The starting design was a 90-residue helical minibinder set against a DUF4325 domain-containing protein from Gammaproteobacteria.

Target sequence: MNKIKIADRYPCPGPRYIRLGPASGQEFRESWLRKELQKTEPLTVDLDGTVGYGSSFLEEAFGGLIREDNLPEQLVLSIQFISTEEPELIEEIKEYIQEAIEEKNG

Starting binder sequence: SGPSPRERRRARRRRNGRFQFPSSVKQLLAKSPEFVAWKAKLDAEFADADSEEEDDIYNLKVWNYFYDNPDFMAEILAGNKALVAAKAAQ

Backbone model:
């Protein structure tokens, strides 16, 4: 199983961009998320165990896979999520991915 | 064609604007008078905020609070882990 648990590296997810500070959504996407996503096994991202999330961290991390990294839609849409502490985050992330897809394809 | 960037940001603000804490974390945070006072000031500062940029600034301030208070963050994370473990044992 190919799995990322965000809290293992980012117990308090940070700002949107690297230039704003540590533990950013951009840092997570560029250094960890996009590398694991491009491996052959499907990726599961576990969101549990942090103090919480800011919308900007999540949008940069997941919407950025489409908008900034130009990864295939089907690959990004294949990401599975674990979020038992805050289940609504899964829908929030999927909305960011869909919005990034629409912006790129529009 | 579709909604403007400003219109999209306003719609998203209703659903996913500010830093969100899981319910179990909120319960632990509420036990800290220092955090409660700080959070009330932060929320008052952003009471009229209605943009994605302002949400980003708000979220950065929340992050900085925990970054500046690492022992508090560790306490919250440990407490939340214990709460989750206790619920699983019931």
């Amino acid at each position: 199983m190919n799995k990322i648990k965000i809290a293992d590296r980012y117990p308090c997810p940070g700002p949107r961009y690297i230039r704003l500070g540590p533990a950013s959504g951009q840092e997570f996407r560029e250094s960890w998320l996009r590398k694991e996503l491009q491996k052959t096994e499907p990726l599961t991202v576990d969101l549990d165990g942090t103090v919480g999330y800011g919308s900007s961290f999540l949008e940069e991390a997941f919407g950025g896979l489409i908008r900034e990294d130009n990864l295939p839609e089907q690959l990004v849409l294949s990401i599975q999520f674990i979020s038992t502490e805050e289940p609504e985050l899964i829908e929030e992330i999927k909305e960011y991915i869909q919005e990034a897809i629409e912006e790129k394809n529009g | 064609s579709g909604p403007s960037p400003r219109e999209r940001r306003r719609a998203r603000r209703r659903r996913n604007g500010r830093f969100q804490f899981p319910s179990s974390v909120k319960q632990l945070l509420a036990k800290s008078p220092e955090f409660v006072a700080w959070k009330a000031k932060l929320d008052a500062e952003f009471a009229d905020a209605d943009s994605e940029e302002e949400d980003d600034i708000y979220n950065l301030k929340v992050w900085n609070y925990f970054y500046d208070n690492p022992d508090f963050m560790a306490e919250i994370l440990a407490g939340n882990k214990a709460l989750v473990a206790a619920k699983a044992a019931q």

A binder loop ran along target residues Val51 to Gly54, with its Phe19 lying against that stretch and target Cys12, and its Gln20 pairing backbones with target Tyr53. Binder Val25 in helix 2, Phe66 in helix 4, and Met73 and Leu77 in helix 5 gathered around target Pro11, Cys12 and Val51. Elsewhere, helix 4 reached target Pro15, Arg16 and Ser56, while helix 1 met target Ser55 and Glu99. All structures and binding outcomes described here were computed, not measured.

Each variant carried one edit to the incumbent, the best design up to that point, beginning with the starting design.

## Variant 1: Phe66→Val

Binder Phe66, in helix 4, rested against target Cys12 and Val51. Replacing it with valine was predicted to be tolerated, and the starting design remained the incumbent. Valine reached the same residues, although binder Phe19 lost touch with Val51. An aromatic ring seemed unnecessary at position 66.

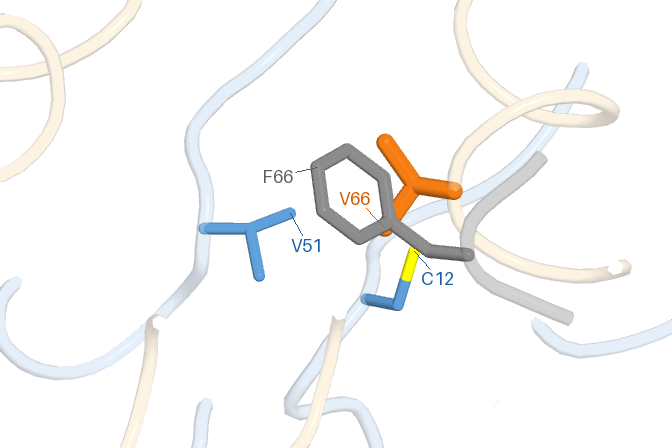
Phe66→Val beside target Cys12 and Val51, with the old side chain in gray, the new one in orange and target residues in blue. In every panel, a dashed line is a polar contact in that particular model; the text counts only contacts that most of the models share.

## Variant 2: Leu77→Tyr

In helix 5, binder Leu77 nestled against target Pro11, Thr50 and Val51. The tyrosine variant underperformed badly in silico. Its ring kept Pro11 but met target Gly49 in place of Thr50 and Val51, and binder Trp63 came away from target Cys12. Tyrosine was probably too large for the space leucine occupied.

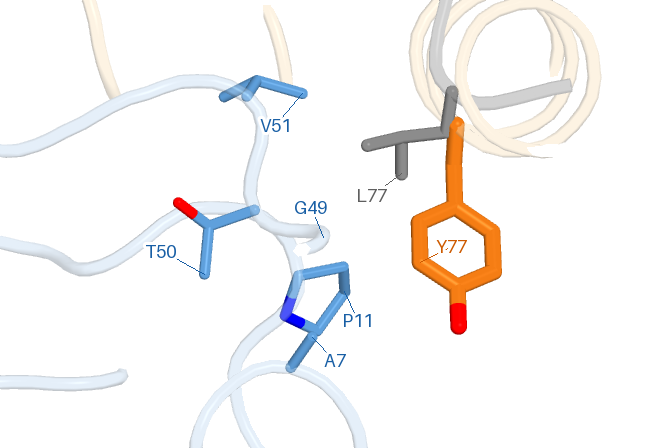
Leu77→Tyr with target Ala7, Pro11, Gly49, Thr50 and Val51.

## Variant 3: Asn59→Phe

Binder Asn59, in helix 4, only grazed target Gly54, Ser55 and Ser56. Phenylalanine here was predicted to impair binding severely. The ring settled against target Gly14, Pro15 and Gly54, so added contact was no guarantee of a better design. A bulky nonpolar group may have been a poor neighbor for the backbone and hydroxyls of the two serines.

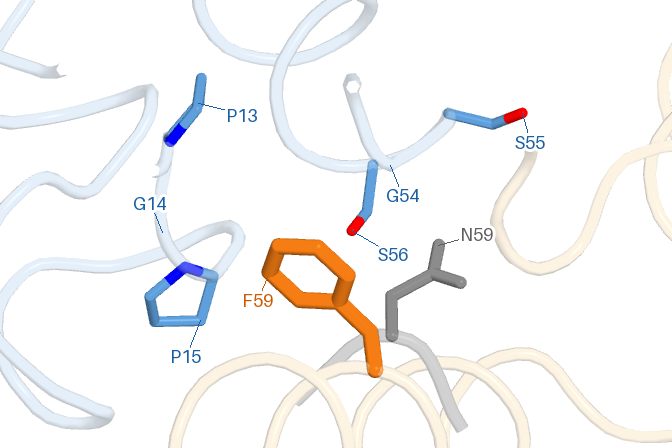
Asn59→Phe among target Pro13 to Pro15 and Gly54 to Ser56.

## Variant 4: Asn16→Ser

Binder Asn16, in helix 1, hydrogen-bonded to target Ser55 through its backbone. With serine substituted, the design was expected to bind about as well, and the edit was not kept. That bond survived, as suits an interaction needing no particular side chain. New bonds from binder Gly17 and Asn59 to target Ser55 and Ser56, respectively, brought no evident benefit.

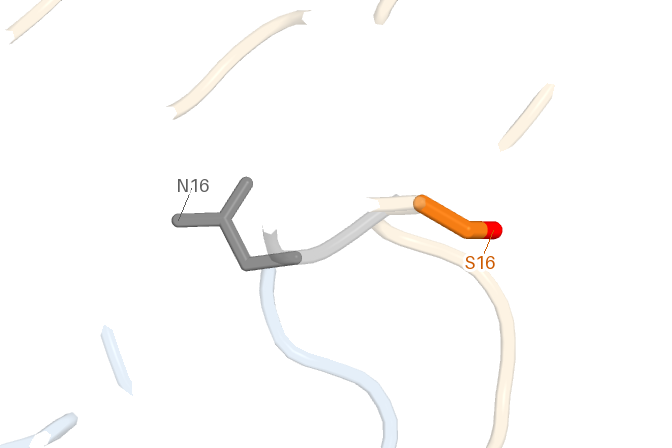
Asn16→Ser, with the old binder laid onto the new pose and no target residue near enough to draw.

## Variant 5: Leu77→Phe

Phenylalanine took the place of binder Leu77, the helix 5 residue touching target Pro11, Thr50 and Val51. The edit was predicted to be highly damaging. The ring lay against target Ala7, Pro11 and Gly49, while binder Phe66 lost Val51 and binder Gln20 lost its backbone pairing with target Tyr53. Since both aromatic replacements fared poorly, the ring itself was a likelier culprit than tyrosine's hydroxyl.

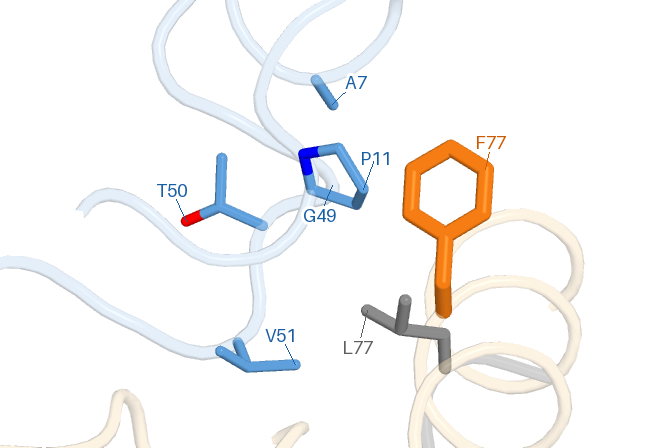
Leu77→Phe with target Ala7, Pro11, Gly49, Thr50 and Val51.

## Variant 6: Tyr67→Met

Binder Tyr67, in helix 4, had no consistent contact with the target. A methionine there left predicted binding about the same, so tyrosine stayed. The new side chain merely brushed target Cys12, suggesting that the position contributed little in this design.

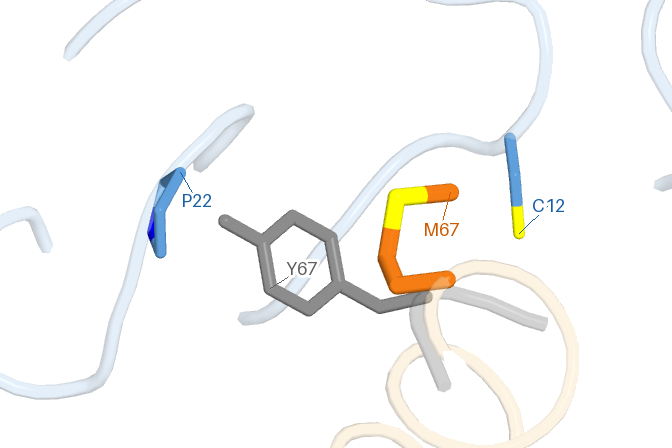
Tyr67→Met near target Cys12 and Pro22.

## Variant 7: Trp63→Ser

Binder Trp63, in helix 4, covered target Cys12, Gly14 and Pro22 and hydrogen-bonded to the Cys12 backbone. The serine variant outperformed the starting design in silico and became the incumbent. Serine gave up the packing but kept a bond to that backbone, while binder Phe19 reached target Gly14 and binder Asp56 met target Arg16. Removing the large indole may have let the binder settle more comfortably against this target loop.

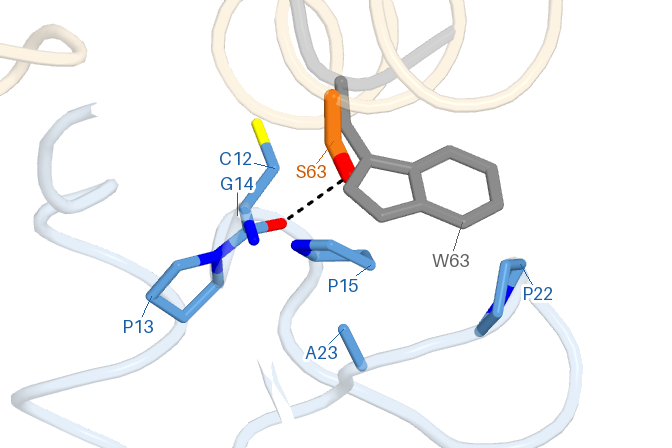
Trp63→Ser beside target Cys12 to Pro15, Pro22 and Ala23.

## Variant 8: Arg9→Lys

In helix 1, binder Arg9 leaned on target Glu99, formed a salt bridge with target Glu103 and lay near the like charge of target Arg67. Lysine was predicted to be tolerated, without displacing the incumbent. It formed a salt bridge with target Glu59 instead. This acidic surface apparently offered a positive side chain alternative partners.

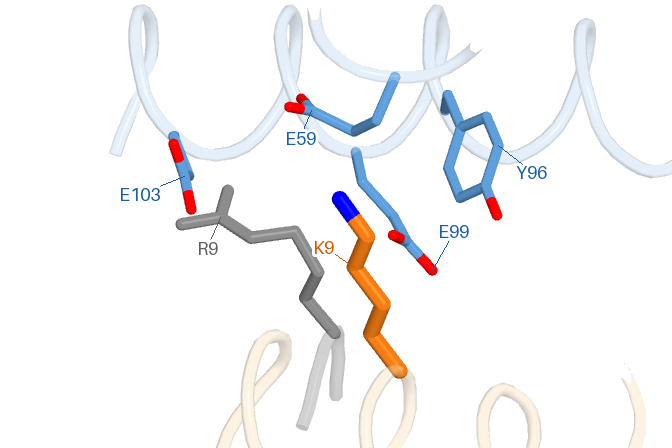
Arg9→Lys with target Glu59, Tyr96, Glu99 and Glu103.

## Variant 9: Val25→Ala

Binder Val25, in helix 2, sat against target Val51. Trimming it to alanine gave what was expected to be a much weaker binder. Alanine hardly reached Val51, and although binder Phe21 and Met73 picked up that residue, binder Phe19 lost it. Binder Pro22 also left target Glu85. The missing methyl groups probably loosened the hydrophobic cluster in a way its neighbors could not repair.

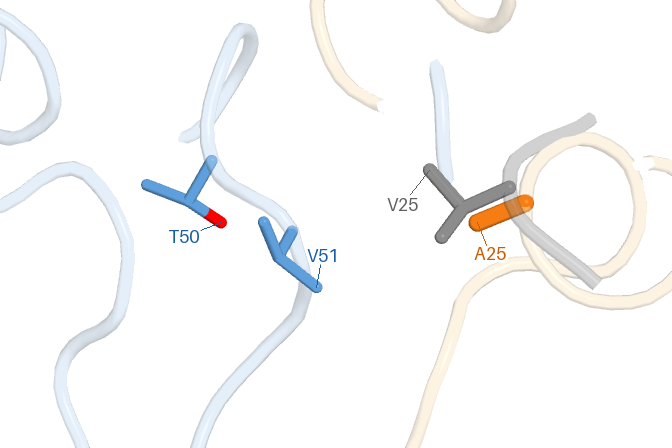
Val25→Ala next to target Thr50 and Val51.

## Variant 10: Phe66→Tyr

This edit added a hydroxyl to binder Phe66, whose ring contacted target Cys12 and Val51. It was predicted to impair binding greatly. Tyrosine kept both partners, and the only loss was between binder Tyr67 and target Pro11, so the contacts explained little. One possibility was the cost of burying a polar group at a site where nonpolar valine had been acceptable.

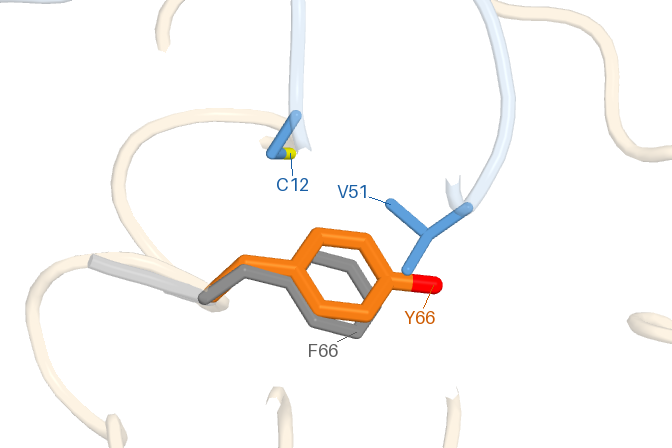
Phe66→Tyr beside target Cys12 and Val51.

## Variant 11: Ser63→Val

The incumbent's Ser63, hydrogen-bonded to the backbone of target Cys12, was changed to valine. This variant underperformed in silico, and serine was retained. Valine touched target Cys12, Gly14 and Pro15 but lost the bond, and binder Gly17 and Pro22 let go of target Ser55 and Glu85, respectively. Taken with the tryptophan result, this suggested that a small polar side chain suited the site better than extra packing.

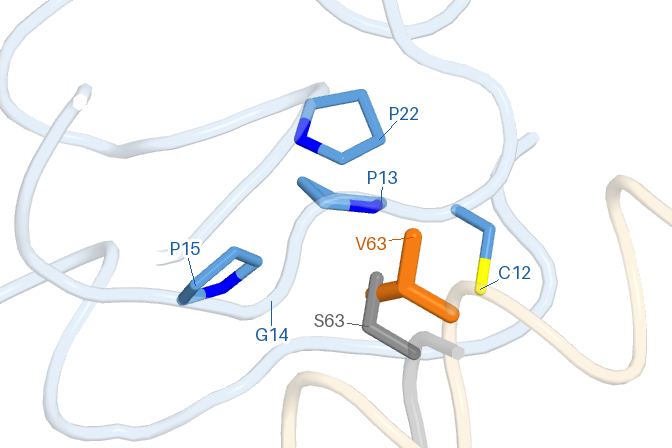
Ser63→Val with target Cys12 to Pro15 and Pro22.

## Variant 12: Val25→Tyr

Binder Val25, the helix 2 partner of target Val51, was exchanged for tyrosine. The predicted damage was large. Tyrosine still touched Val51 and added a hydrogen bond to the backbone of target Thr50, but binder Pro22 again parted from target Glu85. With alanine apparently too small and tyrosine too large, the position seemed to demand a close fit.

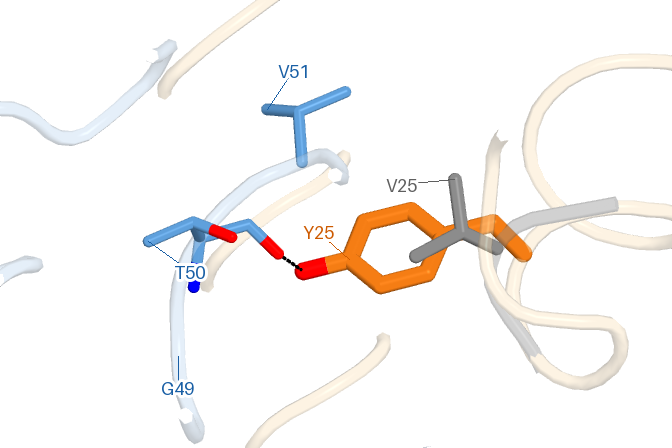
Val25→Tyr next to target Gly49, Thr50 and Val51.

## Variant 13: Arg18→Pro

Binder Arg18, in the loop after helix 1, made only glancing contact with target Tyr53 and Ser55. Proline was predicted to improve binding and joined Ser63 in the new incumbent. The backbone at position 18 now hydrogen-bonded with Ser55, including its backbone, replacing a bond from binder Gly17. Binder Arg8 also gained a salt bridge with target Glu99. Proline's ring restricts backbone rotation, and it plausibly held the loop in a shape suited to the pairing.

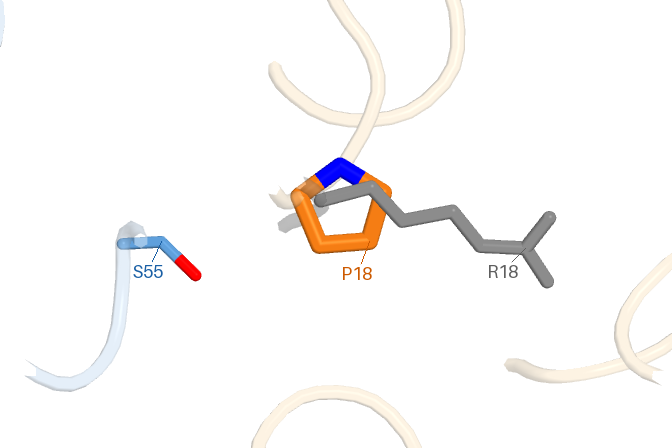
Arg18→Pro beside target Ser55.

## Variant 14: Arg15→Glu

Binder Arg15, in helix 1, formed a salt bridge with target Glu88. Reversing its charge with glutamate made no appreciable difference in silico, and arginine stayed. Glutamate found no lasting partner, and binder Arg8 lost its salt bridges with target Glu99 and Glu102. These charge pairs were probably worth little, as is common where water competes for them.

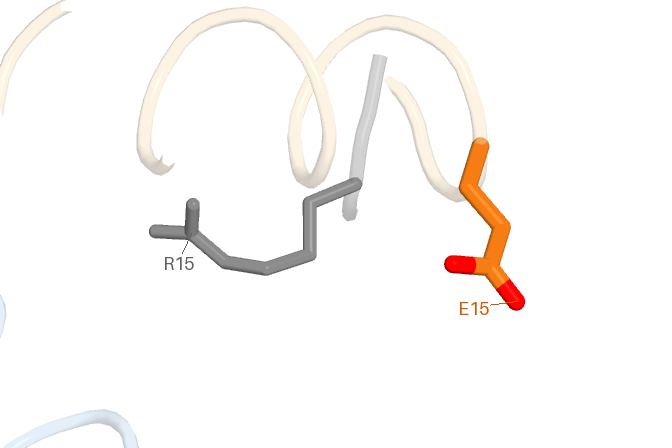
Arg15→Glu, with the old binder superimposed on the new pose and no target residue close enough to show.

## Variant 15: Leu60→Ala

In helix 4, binder Leu60 lay against target Pro15 and Leu20. Shortening it to alanine was predicted to be tolerated, leaving the incumbent unchanged. Alanine kept only Pro15, while binder Ser63 and Asn64 made bonds to the backbones of target Cys12 and Leu20, respectively, that the incumbent lacked at this stage. Those may have offset the lost packing.

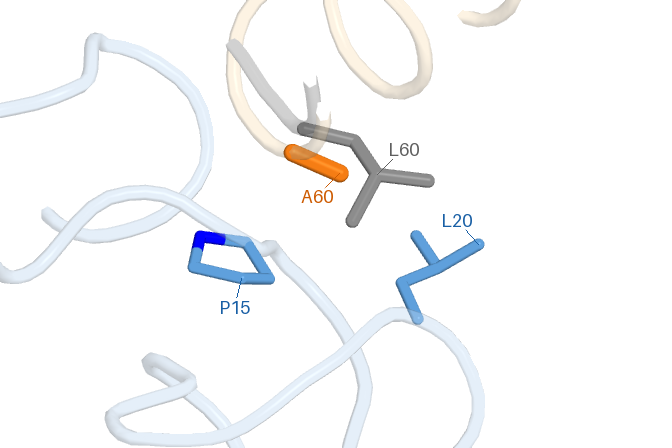
Leu60→Ala with target Pro15 and Leu20.

## Variant 16: Asp56→Leu

Binder Asp56, also in helix 4, formed a salt bridge with target Arg16 and a hydrogen bond with target Ser56. The leucine variant was expected to be neither a stronger nor a weaker binder and was set aside. Leucine rested on target Arg16, Tyr17 and Leu20, apparently trading polar interactions for nonpolar contact of similar value.

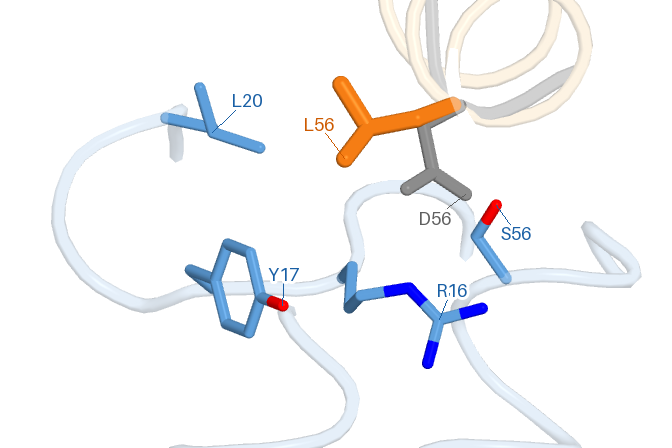
Asp56→Leu among target Arg16, Tyr17, Leu20 and Ser56.

## Variant 17: Phe19→Trp

The binder loop's Phe19 stretched across target Cys12, Gly52, Tyr53 and Gly54. With tryptophan there, the design performed on a par with the incumbent in silico, so phenylalanine remained. The indole kept those partners and added target Pro13 and Gly14, but binder Tyr67 lost its hold on target Pro11 and the Cys12 backbone. Gains and losses may have cancelled.

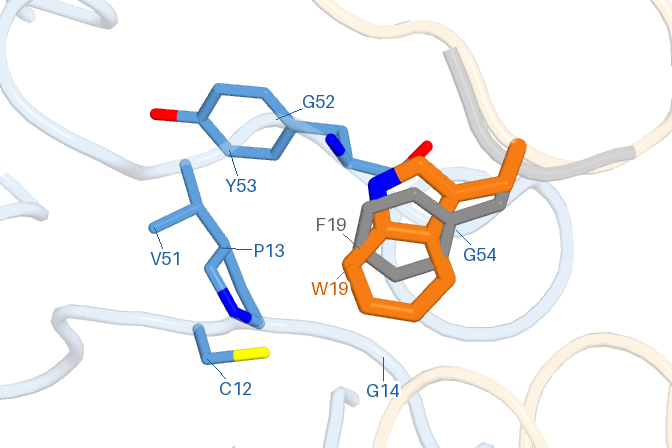
Phe19→Trp with target Cys12 to Gly14 and Val51 to Gly54.

## Variant 18: Asn59→Glu

By now binder Asn59 sat against target Gly54 and Ser56 and hydrogen-bonded to target Ser55 and Ser56. Glutamate was predicted to be advantageous, and this variant became the incumbent. It preserved those contacts and added bonds to the backbones of both serines, while binder Pro5 reached target Glu103. The serines lie at the start of a target helix, where free backbone NH groups tend to welcome a carboxylate. That would also fit the poor showing of phenylalanine, which cannot accept such bonds.

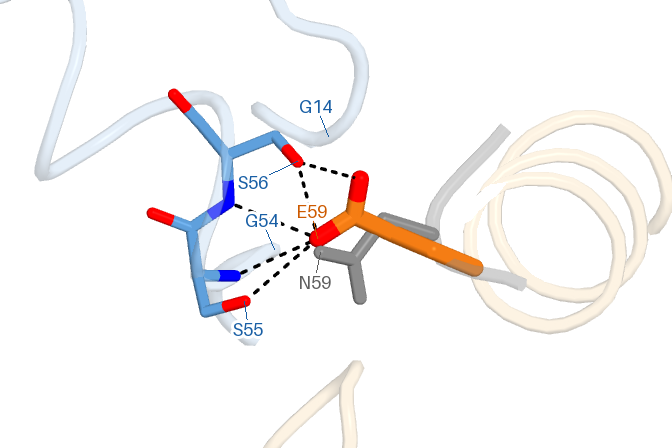
Asn59→Glu with target Gly14, Gly54, Ser55 and Ser56.

## Variant 19: Pro18→Tyr

Binder Pro18, whose backbone was hydrogen-bonded to target Ser55, was replaced with tyrosine. The result was expected to be a far weaker binder. The backbone-to-backbone pairing persisted, but the additional bond to Ser55 disappeared, as did the links from binder Arg13 to Ser55 and from binder Arg8 to target Glu99. Like arginine before it, tyrosine presumably left the loop less constrained than proline did.

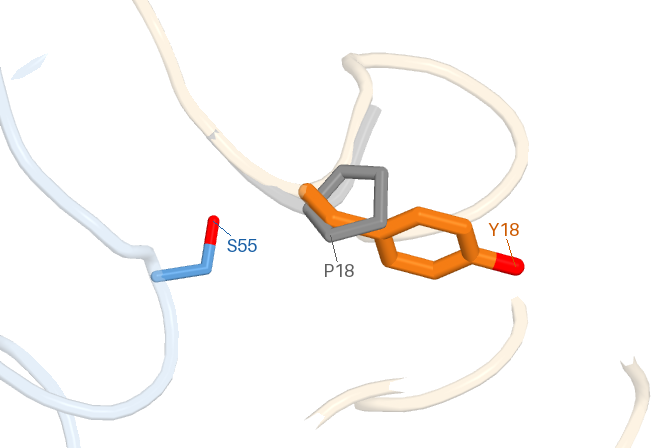
Pro18→Tyr beside target Ser55.

## The final design

The best design overall was variant 18, which carried Trp63→Ser, Arg18→Pro and Asn59→Glu. It outperformed the starting design in silico by a wide margin, and its interface was predicted with confidence.

Final binder sequence: SGPSPRERRRARRRRNGPFQFPSSVKQLLAKSPEFVAWKAKLDAEFADADSEEEDDIYELKVSNYFYDNPDFMAEILAGNKALVAAKAAQ

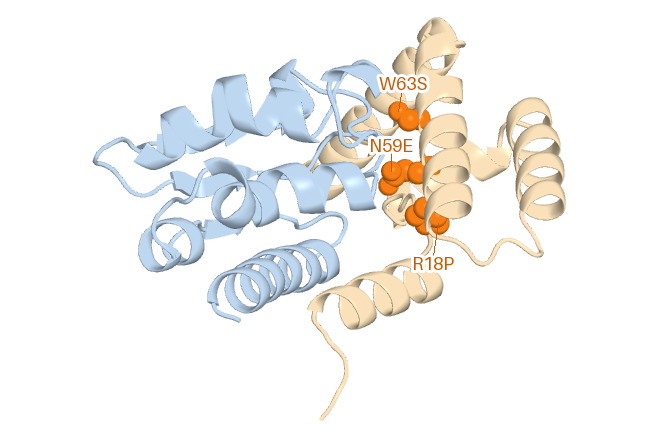
The whole final complex, with the target in pale blue, the binder in pale orange and side chains that differ from the start as orange spheres.

## What this target wants from a binder

The predictions favored a closely fitted nonpolar cluster around target Pro11, Cys12 and Val51. On the binder, that meant valine at 25, leucine at 77 and a hydrophobic residue such as phenylalanine or valine at 66. The substitutions to avoid were alanine or tyrosine at 25, aromatic rings at 77 and tyrosine at 66.

They also favored hydrogen bonds to the target backbone from Tyr53 to Ser56. These came from the binder loop, through Gln20 and a rigid proline at 18, and from a glutamate at binder position 59. Aromatic residues at 18 or 59 were predicted to be very damaging, whereas either phenylalanine or tryptophan served at binder position 19. At binder position 63, facing target Cys12, small polar serine was preferred to tryptophan or valine.

Binder positions 9, 15, 16, 56, 60 and 67 each tolerated the one substitution tried. Overall, the predictions rewarded fit around target Val51 and backbone hydrogen bonding near target Ser55 more than individual salt bridges or added bulk.